The target is a calponin-homology (CH) domain-containing protein from Apocrita.

Target sequence: MSAGAEIGDNNVGEIYAWLDQIPLSRPKRNVARDFSDGVLMAELLKRYYPRHVDVQNYIPGSSIAKKIDNWCTLNRKVFPKLNLKLSKETINKVAQSQPGAIEKVLSEVRSKIIRDCNADRNSMFKDCEDAGGDELLKHATNPEDSLNQTVPKKTFLKVKKELEEKTQAIHILLKKVEHLESMLRFKEQRIEDLASQIQLCAQKT

Starting nanobody, numbered sequentially along its chain: QVQLQESGGGLVQAGGSLRLSCAASGSIPSFLVWTWYRQAPGKQREWVATMTSGGDVNYASSVEGRFTLSRDNAKNTVYLQMNSLKPEDTAVYYCNLASITLSYWGQGTQVTVSS

Predicted structure:
Amino acid sequence: MSAGAEIGDNNVGEIYAWLDQIPLSRPKRNVARDFSDGVLMAELLKRYYPRHVDVQNYIPGSSIAKKIDNWCTLNRKVFPKLNLKLSKETINKVAQSQPGAIEKVLSEVRSKIIRDCNADRNSMFKDCEDAGGDELLKHATNPEDSLNQTVPKKTFLKVKKELEEKTQAIHILLKKVEHLESMLRFKEQRIEDLASQIQLCAQKT
Amino acid sequence: QVQLQESGGGLVQAGGSLRLSCAASGSIPSFLVWTWYRQAPGKQREWVATMTSGGDVNYASSVEGRFTLSRDNAKNTVYLQMNSLKPEDTAVYYCNLASITLSYWGQGTQVTVSS
């Protein structure tokens, strides 16, 4: 963010669609204003990085000084762990509710979340391929010496089972999302049908 | 499949006004988010305004105060009222309707603002 890299304005609609589905403590009616104190950003980051965020450190406030303090705290305690850093200029802009500023920050945060999710998945698959399937796992004897060593078979099987369980959970959740979207479409059609019936009845009177 | 059609573009003098429309075909889910983008020749596509599923509108700084986004649910249409137009507003304007899993785009409508 501090390098002045242009975060593409061509995906802001995706940012709003993403935010629209995230429950936060306050309404998201005007995103520049509502995020200006940094508290909603902390809540959002807590959802994806619960070990990095203590939301109690971020106190709602209306003064510019308090808003800047919350963002500086995010920039010191949280963003570095995500390999992100906000410039002083960016912090001033978001604290002052400057339109467009928060959307750029949110875009970088979303991109980081997506990259971290992909990296975790790729790392798991690479470890399985490097292990050669059912080959006997070696035990680590020293942290520095164990960086390139295999894991115990029991630990490998535990992680493999957890991956399988999470993959099955993802499949179930995707099917549930598909079902819910279908139900919403059906309910909207039902609303349209009922509205037409009401209009027809009004015409008969 | 949802199809979007933009209309209302054209040539206008600086300081003038235009109203763009984006109509969606058929029945659309109420959880979708409406967004206008624009793209000037040789530039990246730029965000203009977004209406959330709940009807709240957020604008890019370059257009806030001059543009107004509204919708007519009965017609599945959103309108972008563009006032106090500047030559910098010259672009192809694109309508987008999206959720986390869905994304639909219109073909765009040209807006040209002469000085």
């Amino acid at each position: 963010m501090s390098a002045g890299a242009e975060i593409g304005d061509n995906n802001v609609g995706e940012i709003y669609a993403w935010l629209d589905q995230i429950p936060l403590s306050r309404p998201k009616r005007n995103v520049a204003r509502d995020f200006s104190d940094g508290v909603l950003m902390a809540e959002l980051l807590k959802r994806y990085y619960p070990r990095h965020v203590d939301v109690q450190n971020y106190i709602p406030g209306s003064s510019i000084a308090k808003k800047i303090d919350n963002w500086c705290t995010l920039n010191r305690k949280v963003f570095p762990k995500l390999n992100l850093k906000l410039s002083k200029e960016t912090i001033n802009k978001v604290a002052q509710s400057q339109p467009g500023a928060i959307e750029k920050v949110l875009s970088e945060v979303r991109s980081k979340i997506i990259r971290d999710c992909n990296a975790d998945r790729n790392s798991m698959f690479k470890d399985c391929e490097d292990a050669g399937g059912d080959e006997l796992l070696k035990h680590a004897t020293n942290p520095e010496d164990s960086l390139n060593q295999t894991v115990p078979k029991k630990t490998f099987l535990k992680v493999k089972k957890e991956l399988e369980e999470k993959t099955q959970a993802i499949h179930i959740l995707l099917k549930k999302v598909e079902h819910l979207e279908s139900m919403l479409r059906f309910k909207e059609q039902r609303i349209e049908d009922l509205a037409s019936q009401i209009q027809l009845c009004a015409q008969k009177t | 499949q949802v199809q979007l059609q933009e209309s209302g573009g054209g040539l206008v003098q600086a300081g003038g006004s235009l109203r763009l429309s984006c109509a969606a075909s058929g029945s659309i889910p109420s959880f979708l988010v409406w967004t206008w983008y624009r793209q000037a020749p040789g530039k990246q596509r730029e965000w203009v305004a977004t209406m959330t599923s709940g009807g709240d509108v957020n604008y890019a700084s370059s257009v806030e105060g001059r543009f107004t986004l509204s919708r007519d649910n009965a017609k599945n249409t959103v309108y972008l009222q563009m006032n106090s137009l500047k030559p910098e507003d010259t672009a192809v304007y694109y309508c987008n309707l999206a959720s986390i899993t869905l994304s639909y785009w219109g073909q765009g409508t040209q807006v040209t603002v002469s000085s």

Every structure and binding outcome here is a computer prediction, not a measurement.

## Variant 1

Would S53→K + S99→V strengthen the predicted grip of the starting nanobody, our first reference?

Result: No, the predicted grip weakens, and the reference stands. In CDR2, binder S53 hydrogen-bonds to target D20, whereas lysine only grazes it despite their opposite charges. Position 99 in CDR3 stays marginal, and several CDR1 contacts disappear. The lost hydrogen bond may matter, but the substitutions are not tested separately.

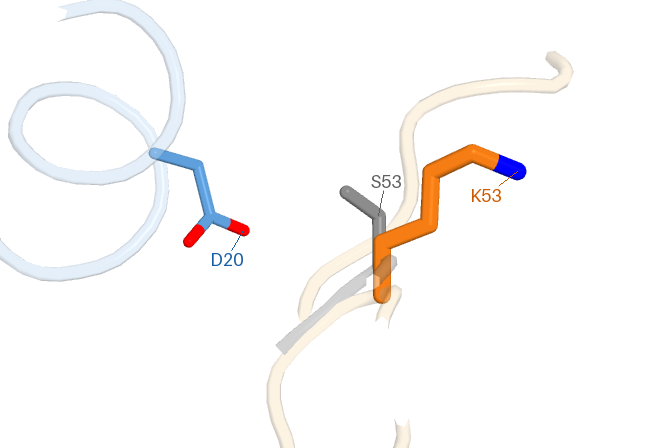
S53→K beside target D20, with the old side chain gray, the new one orange and target residues blue. Each close-up shows one of several predicted models, with close polar atoms joined by dashes; the text goes by what most predictions agree on, which may be fewer bonds.

## Variant 2

Is T52→S + I100→L predicted to strengthen or weaken binding?

Result: It is predicted to weaken it greatly, leaving no reliable binding pose. Binder T52 only brushes target Y16 and D20, while I100 rests against target Q21. Both substitutions are conservative, and these contacts do not explain so large a loss.

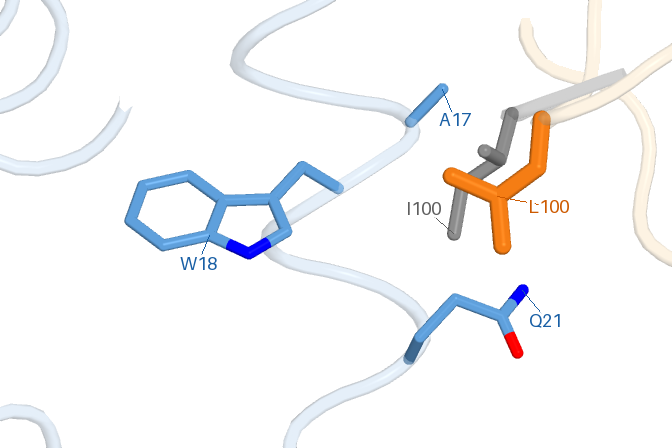
I100→L with target A17, W18 and Q21.

## Variant 3

In which direction does P29→R + T52→N push predicted binding?

Result: Upward, and this becomes the reference. In CDR1, binder P29 lies against target R185; arginine instead forms a salt bridge with target E192. Binder N52 gains a hydrogen bond to the backbone of target K28. Nearby, binder N58 trades its bond to target Y16 for one to the backbone of target R29. Either new side chain could account for the gain.

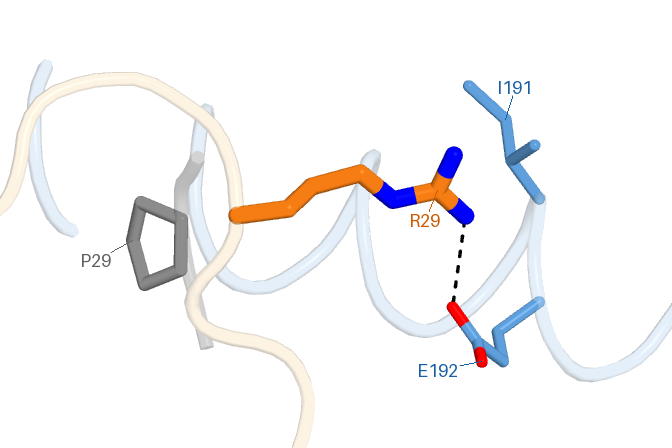
P29→R near target I191 and E192, with the old binder laid onto the new pose.

## Variant 4

Would dropping G54→R + L102→R from the panel mean missing a better predicted binder?

Result: Yes, predicted binding improves, and both substitutions enter the reference. Binder G54 has no lasting contact, but arginine forms a salt bridge with target D20 and hydrogen-bonds to the backbone of target K28, a bond binder N52 now loses. Binder R102 merely skims target E14. Position 54 looks the likelier contributor, despite sitting near the positive charge of K28, though it is not isolated.

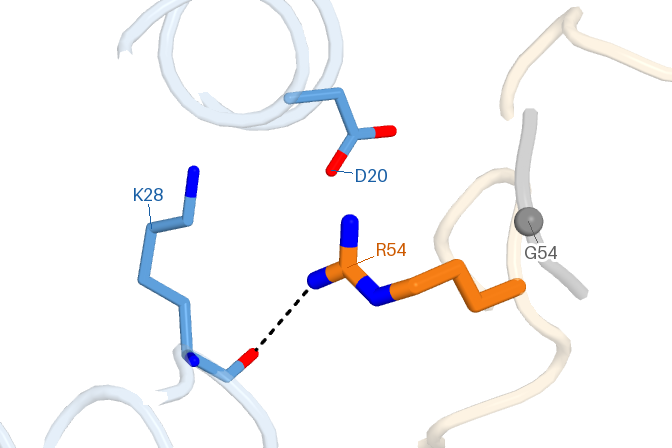
G54→R with target D20 and K28.

## Variant 5

Would S53→N + Y59→H tighten the modelled hold on the target?

Result: No, the modelled hold is far weaker, with no dependable pose. Binder S53 bonds to target D20 through both backbone and side chain, while Y59 hardly reaches target P99. Asparagine can also donate hydrogen bonds, but may be too long for this spacing.

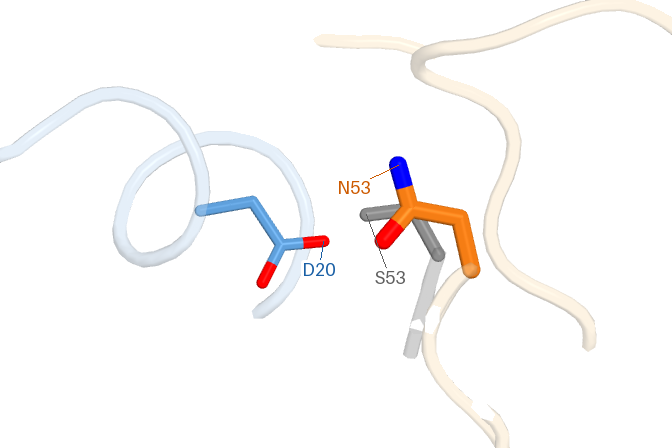
S53→N near target D20, with the variant laid onto the earlier design's pose.

## Variant 6

Is V33→A + S53→N expected to strengthen or weaken binding?

Result: It is expected to weaken it sharply, and no convincing complex emerges. Binder V33 in CDR1 sits against G13, Y16 and A17 on a target helix, a surface alanine would cover less fully. However, S53→N also appears in the previous variant, so the loss cannot be pinned on position 33.

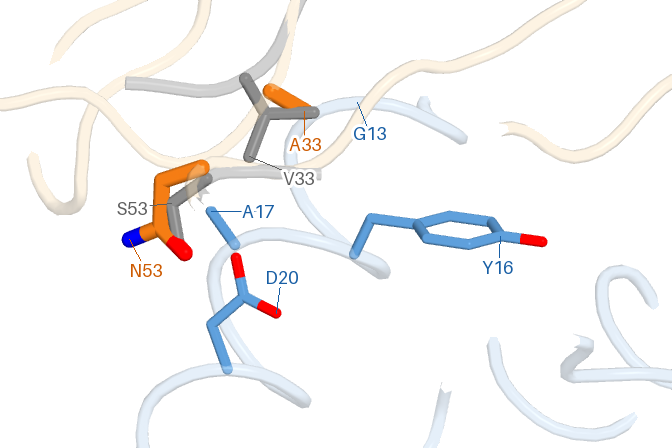
V33→A + S53→N with target G13, Y16, A17 and D20, the variant laid onto the earlier design's pose.

## Variant 7

Which way does N52→D + V57→T move predicted binding?

Result: Far downward. Binder N52 lies lightly against target Y16, D20 and K28, and aspartate puts a negative charge close to that of D20. Position 57 grazes target R29 as either valine or threonine, but binder N58 loses its bond to that residue's backbone. Charge repulsion is a plausible cause.

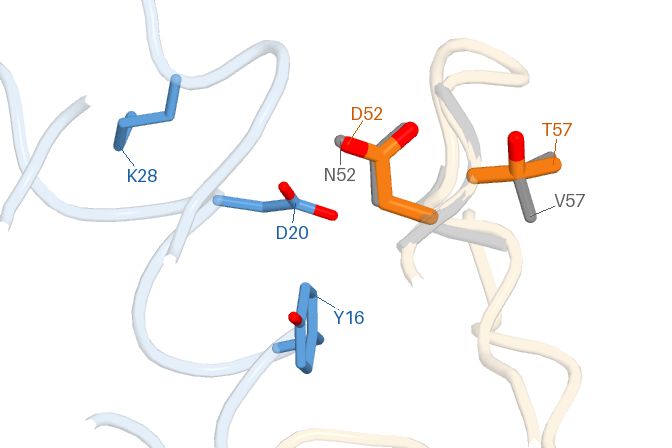
N52→D + V57→T with target Y16, D20 and K28, the old binder laid onto the new pose.

## Variant 8

Would skipping N58→Q + S103→P mean overlooking a stronger predicted binder?

Result: No, predicted binding falls steeply and the pose becomes uncertain. Binder N58 in CDR2 nestles against target Y16, N30 and V31 and hydrogen-bonds to the backbone of target R29 and V31. Glutamine's extra carbon could put its amide out of register. Binder S103 has only a faint contact with target E14, although proline might reshape CDR3.

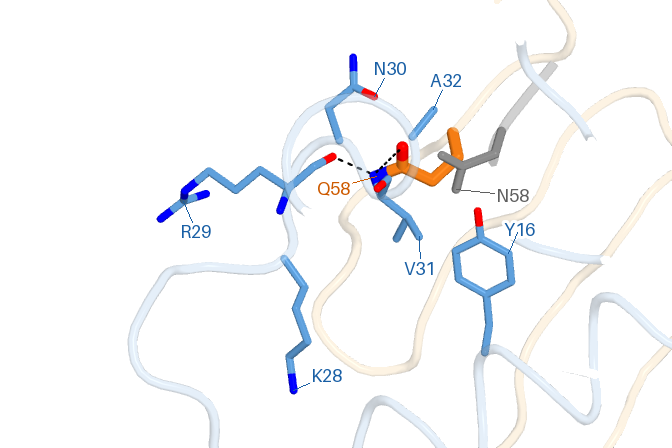
N58→Q with target Y16, K28, R29, N30, V31 and A32.

## Variant 9

Would T50→P + N58→D give a firmer predicted grip?

Result: No, a far weaker one, without a credible pose. Binder T50 leans on target Y16, and proline could distort its strand. Aspartate keeps the size of binder N58 but lacks the amide group that can donate hydrogen bonds to the target backbone. Either change could be responsible.

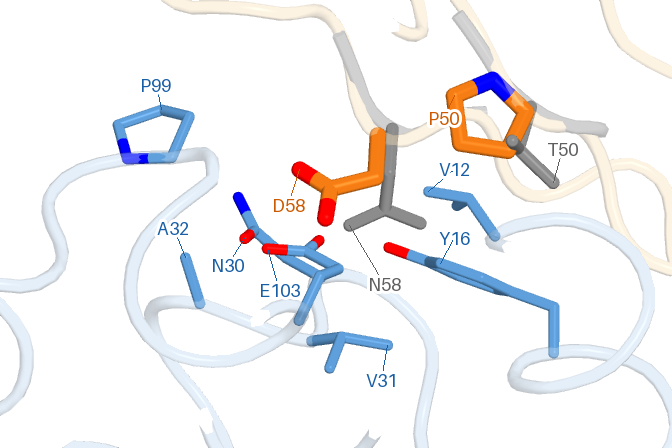
T50→P + N58→D with target V12, Y16, N30, V31, A32, P99 and E103, the variant laid onto the earlier design's pose.

## Variant 10

Is V57→Y predicted to help or hinder binding?

Result: It is predicted to hinder it severely, with no reliable pose. Binder V57 only brushes target R29, so direct contacts do not explain the loss. A bulky ring might disturb CDR2 between D56 and N58, both of which touch the target.

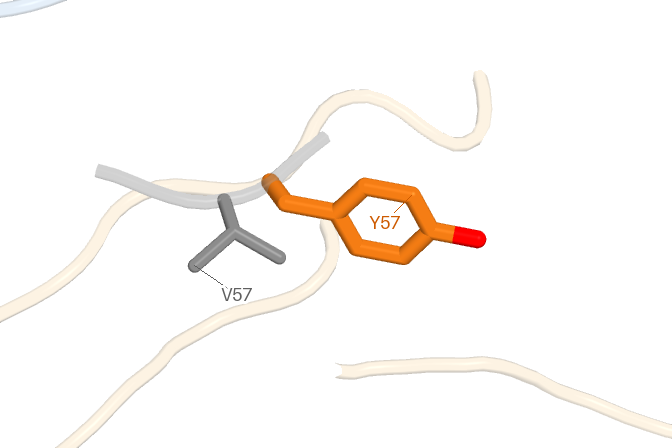
V57→Y, with no target residue close enough to be drawn.

## Variant 11

Where does V33→Q + S99→T take computed binding?

Result: Steeply downward, and the complex is no longer well defined. Glutamine puts a longer, polar side chain where binder V33 fits against target G13, Y16 and A17. Binder S99 hardly meets target E14 and A17, which makes position 33 the more natural suspect.

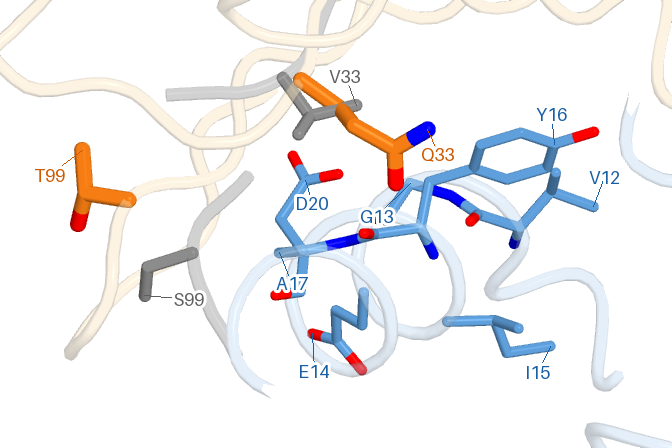
V33→Q + S99→T with target V12 through A17 and D20, the variant laid onto the earlier design's pose.

## Variant 12

Would leaving out R29→S + S103→P cost us a better predicted binder?

Result: No, predicted binding declines and the pose shifts. By now binder R29 only skims target E188, without its earlier salt bridge, and serine makes no lasting contact. Binder P103 settles against target E14, and N52 regains its bond to the backbone of target K28, so the contacts do not readily explain the decline. A pose does survive with P103, which points toward N58→Q in variant 8.

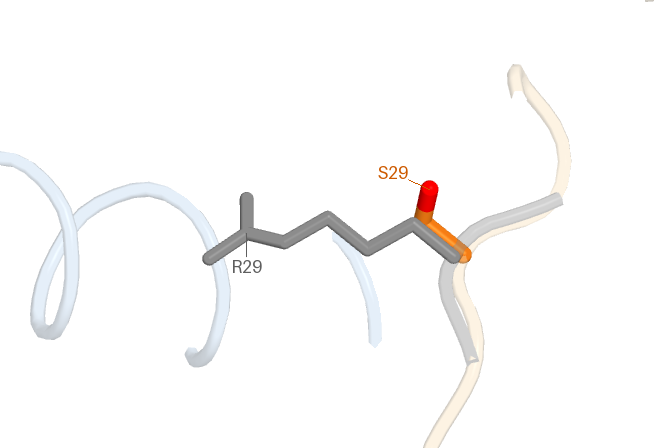
R29→S, with the old binder laid onto the new pose and no target residue close enough to be drawn.

## Variant 13

Would N58→R strengthen the modelled grip?

Result: No, the modelled grip weakens greatly, leaving no trustworthy pose. This lone substitution shows that binder position 58 is sensitive. Arginine offers hydrogen-bond donors, but is probably too long to reproduce asparagine's bonds to the backbone of target R29 and V31.

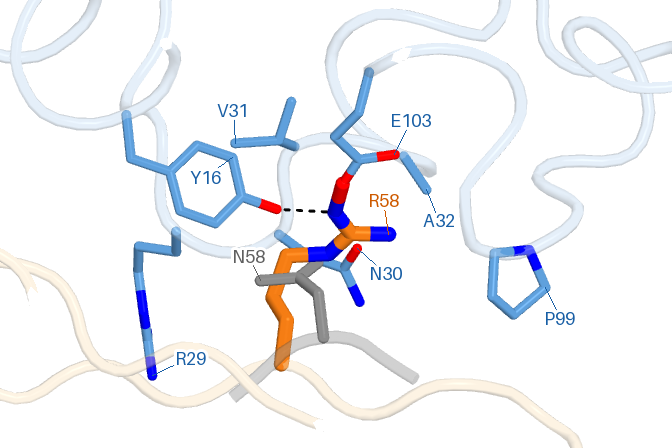
N58→R with target Y16, R29, N30, V31, A32, P99 and E103.

## Variant 14

Is I100→N predicted to strengthen or weaken binding?

Result: It is predicted to strengthen it, and it joins the reference. Binder I100 lies against target A17, W18 and Q21, and its backbone bonds to target R110. Asparagine gives up A17, keeps the rest and adds side-chain hydrogen bonds to Q21 and R110. This partly polar site seems to favor an amide over a purely hydrophobic group.

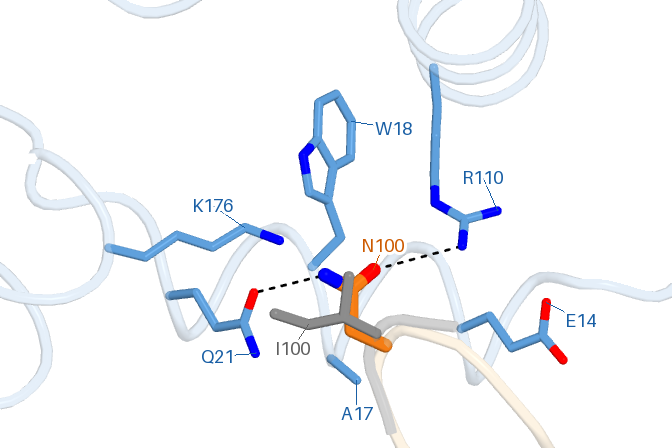
I100→N with target E14, A17, W18, Q21, R110 and K176.

## Variant 15

In which direction does A98→L push predicted binding?

Result: Far downward, with no convincing pose. Binder A98 in CDR3 sits against target G13 and E14. Glycine lets a partner approach the helix closely, so there is probably room for a methyl group but not for leucine.

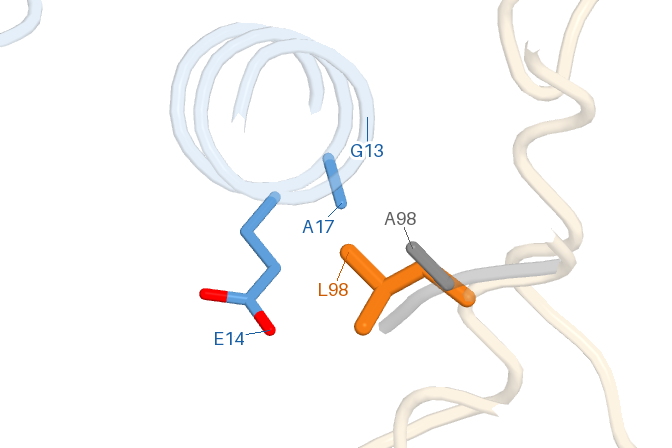
A98→L with target G13, E14 and A17, the variant laid onto the earlier design's pose.

## Variant 16

Would omitting T35→W + S99→A mean missing a better predicted binder?

Result: No, predicted binding drops sharply and no dependable pose remains. Binder T35 just reaches target G13, and S99 grazes target E14 and A17. A light contact need not mean spare room: tryptophan may crowd the helix, though removing the serine hydroxyl could also contribute.

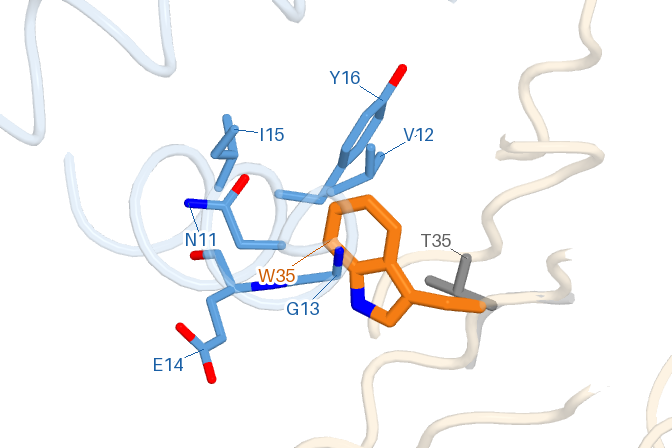
T35→W with target N11 through Y16, the variant laid onto the earlier design's pose.

## Variant 17

Would S53→T + N58→R improve the computed hold?

Result: No, the computed hold is much weaker. Binder T53 preserves both hydrogen bonds to target D20. Binder R58 stays against target Y16, bonds to target N30 and forms a salt bridge with target E103, but loses the bonds to the backbone of target R29 and V31. Framework R45 and W47 also lose contact with target N10 and E103, respectively. Together with variant 13, this suggests that a new salt bridge cannot replace asparagine's fit.

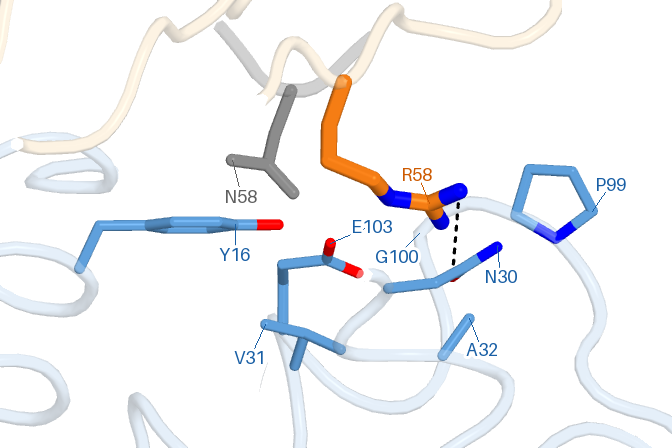
N58→R with target Y16, N30, V31, A32, P99, G100 and E103.

## Variant 18

Is V33→S + R102→K expected to raise or lower binding?

Result: It is expected to lower it greatly, and the pose shifts. Binder S33 only brushes target G13, E14 and A17, giving up valine's contact with target Y16. Binder K102 loses arginine's faint touch on E14, and framework Y37, R45 and W47 each shed a contact. Losing valine's hydrophobic fit is a plausible cause.

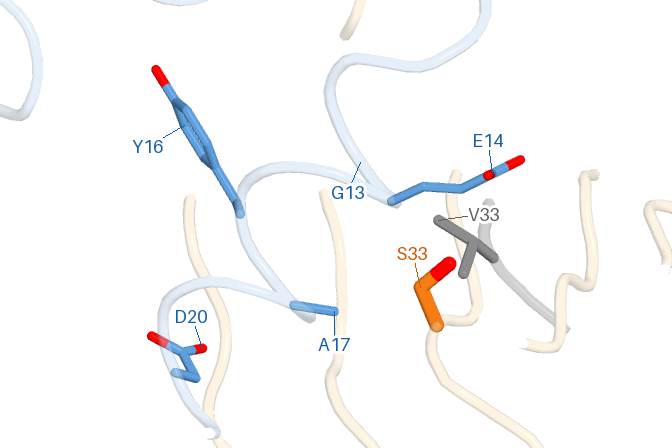
V33→S with target G13, E14, Y16, A17 and D20.

## What the predictions favor

The best design is variant 14, carrying P29→R + T52→N + G54→R + I100→N + L102→R. It has a confidently modelled interface and is predicted to bind far better than the start.

Final sequence: QVQLQESGGGLVQAGGSLRLSCAASGSIRSFLVWTWYRQAPGKQREWVATMNSRGDVNYASSVEGRFTLSRDNAKNTVYLQMNSLKPEDTAVYYCNLASNTRSYWGQGTQVTVSS

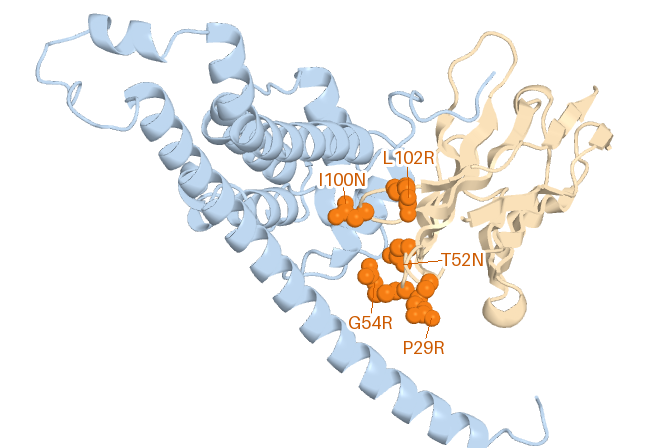
The final complex, with the target pale blue, the binder pale orange and side chains that differ from the start shown as orange spheres.

The predictions favor compact binder side chains against the target helix at G13, Y16 and A17: V33, T50 and A98. Every variant replacing one of these fares far worse, though only A98→L is tested alone. Framework Y37, R45 and W47, never varied, extend the interface over target N10, V12 and E103.

Around this core, the predictions favor well-placed polar groups. Target D20 takes hydrogen bonds from a small hydroxyl-bearing residue at binder 53 and a salt bridge from binder R54. The backbone of target R29 and V31 suits asparagine at binder 58. Target Q21 and R110 suit asparagine at binder 100, the only gain traced to a single substitution. Binder R29, N52 and R102 arrive in paired substitutions and make no firm contact in the final model, so their individual value is uncertain.

The predictions argue against bulk at binder 57 and 98, and probably 35, against negative charge near target D20, and against longer or charged replacements for binder N58.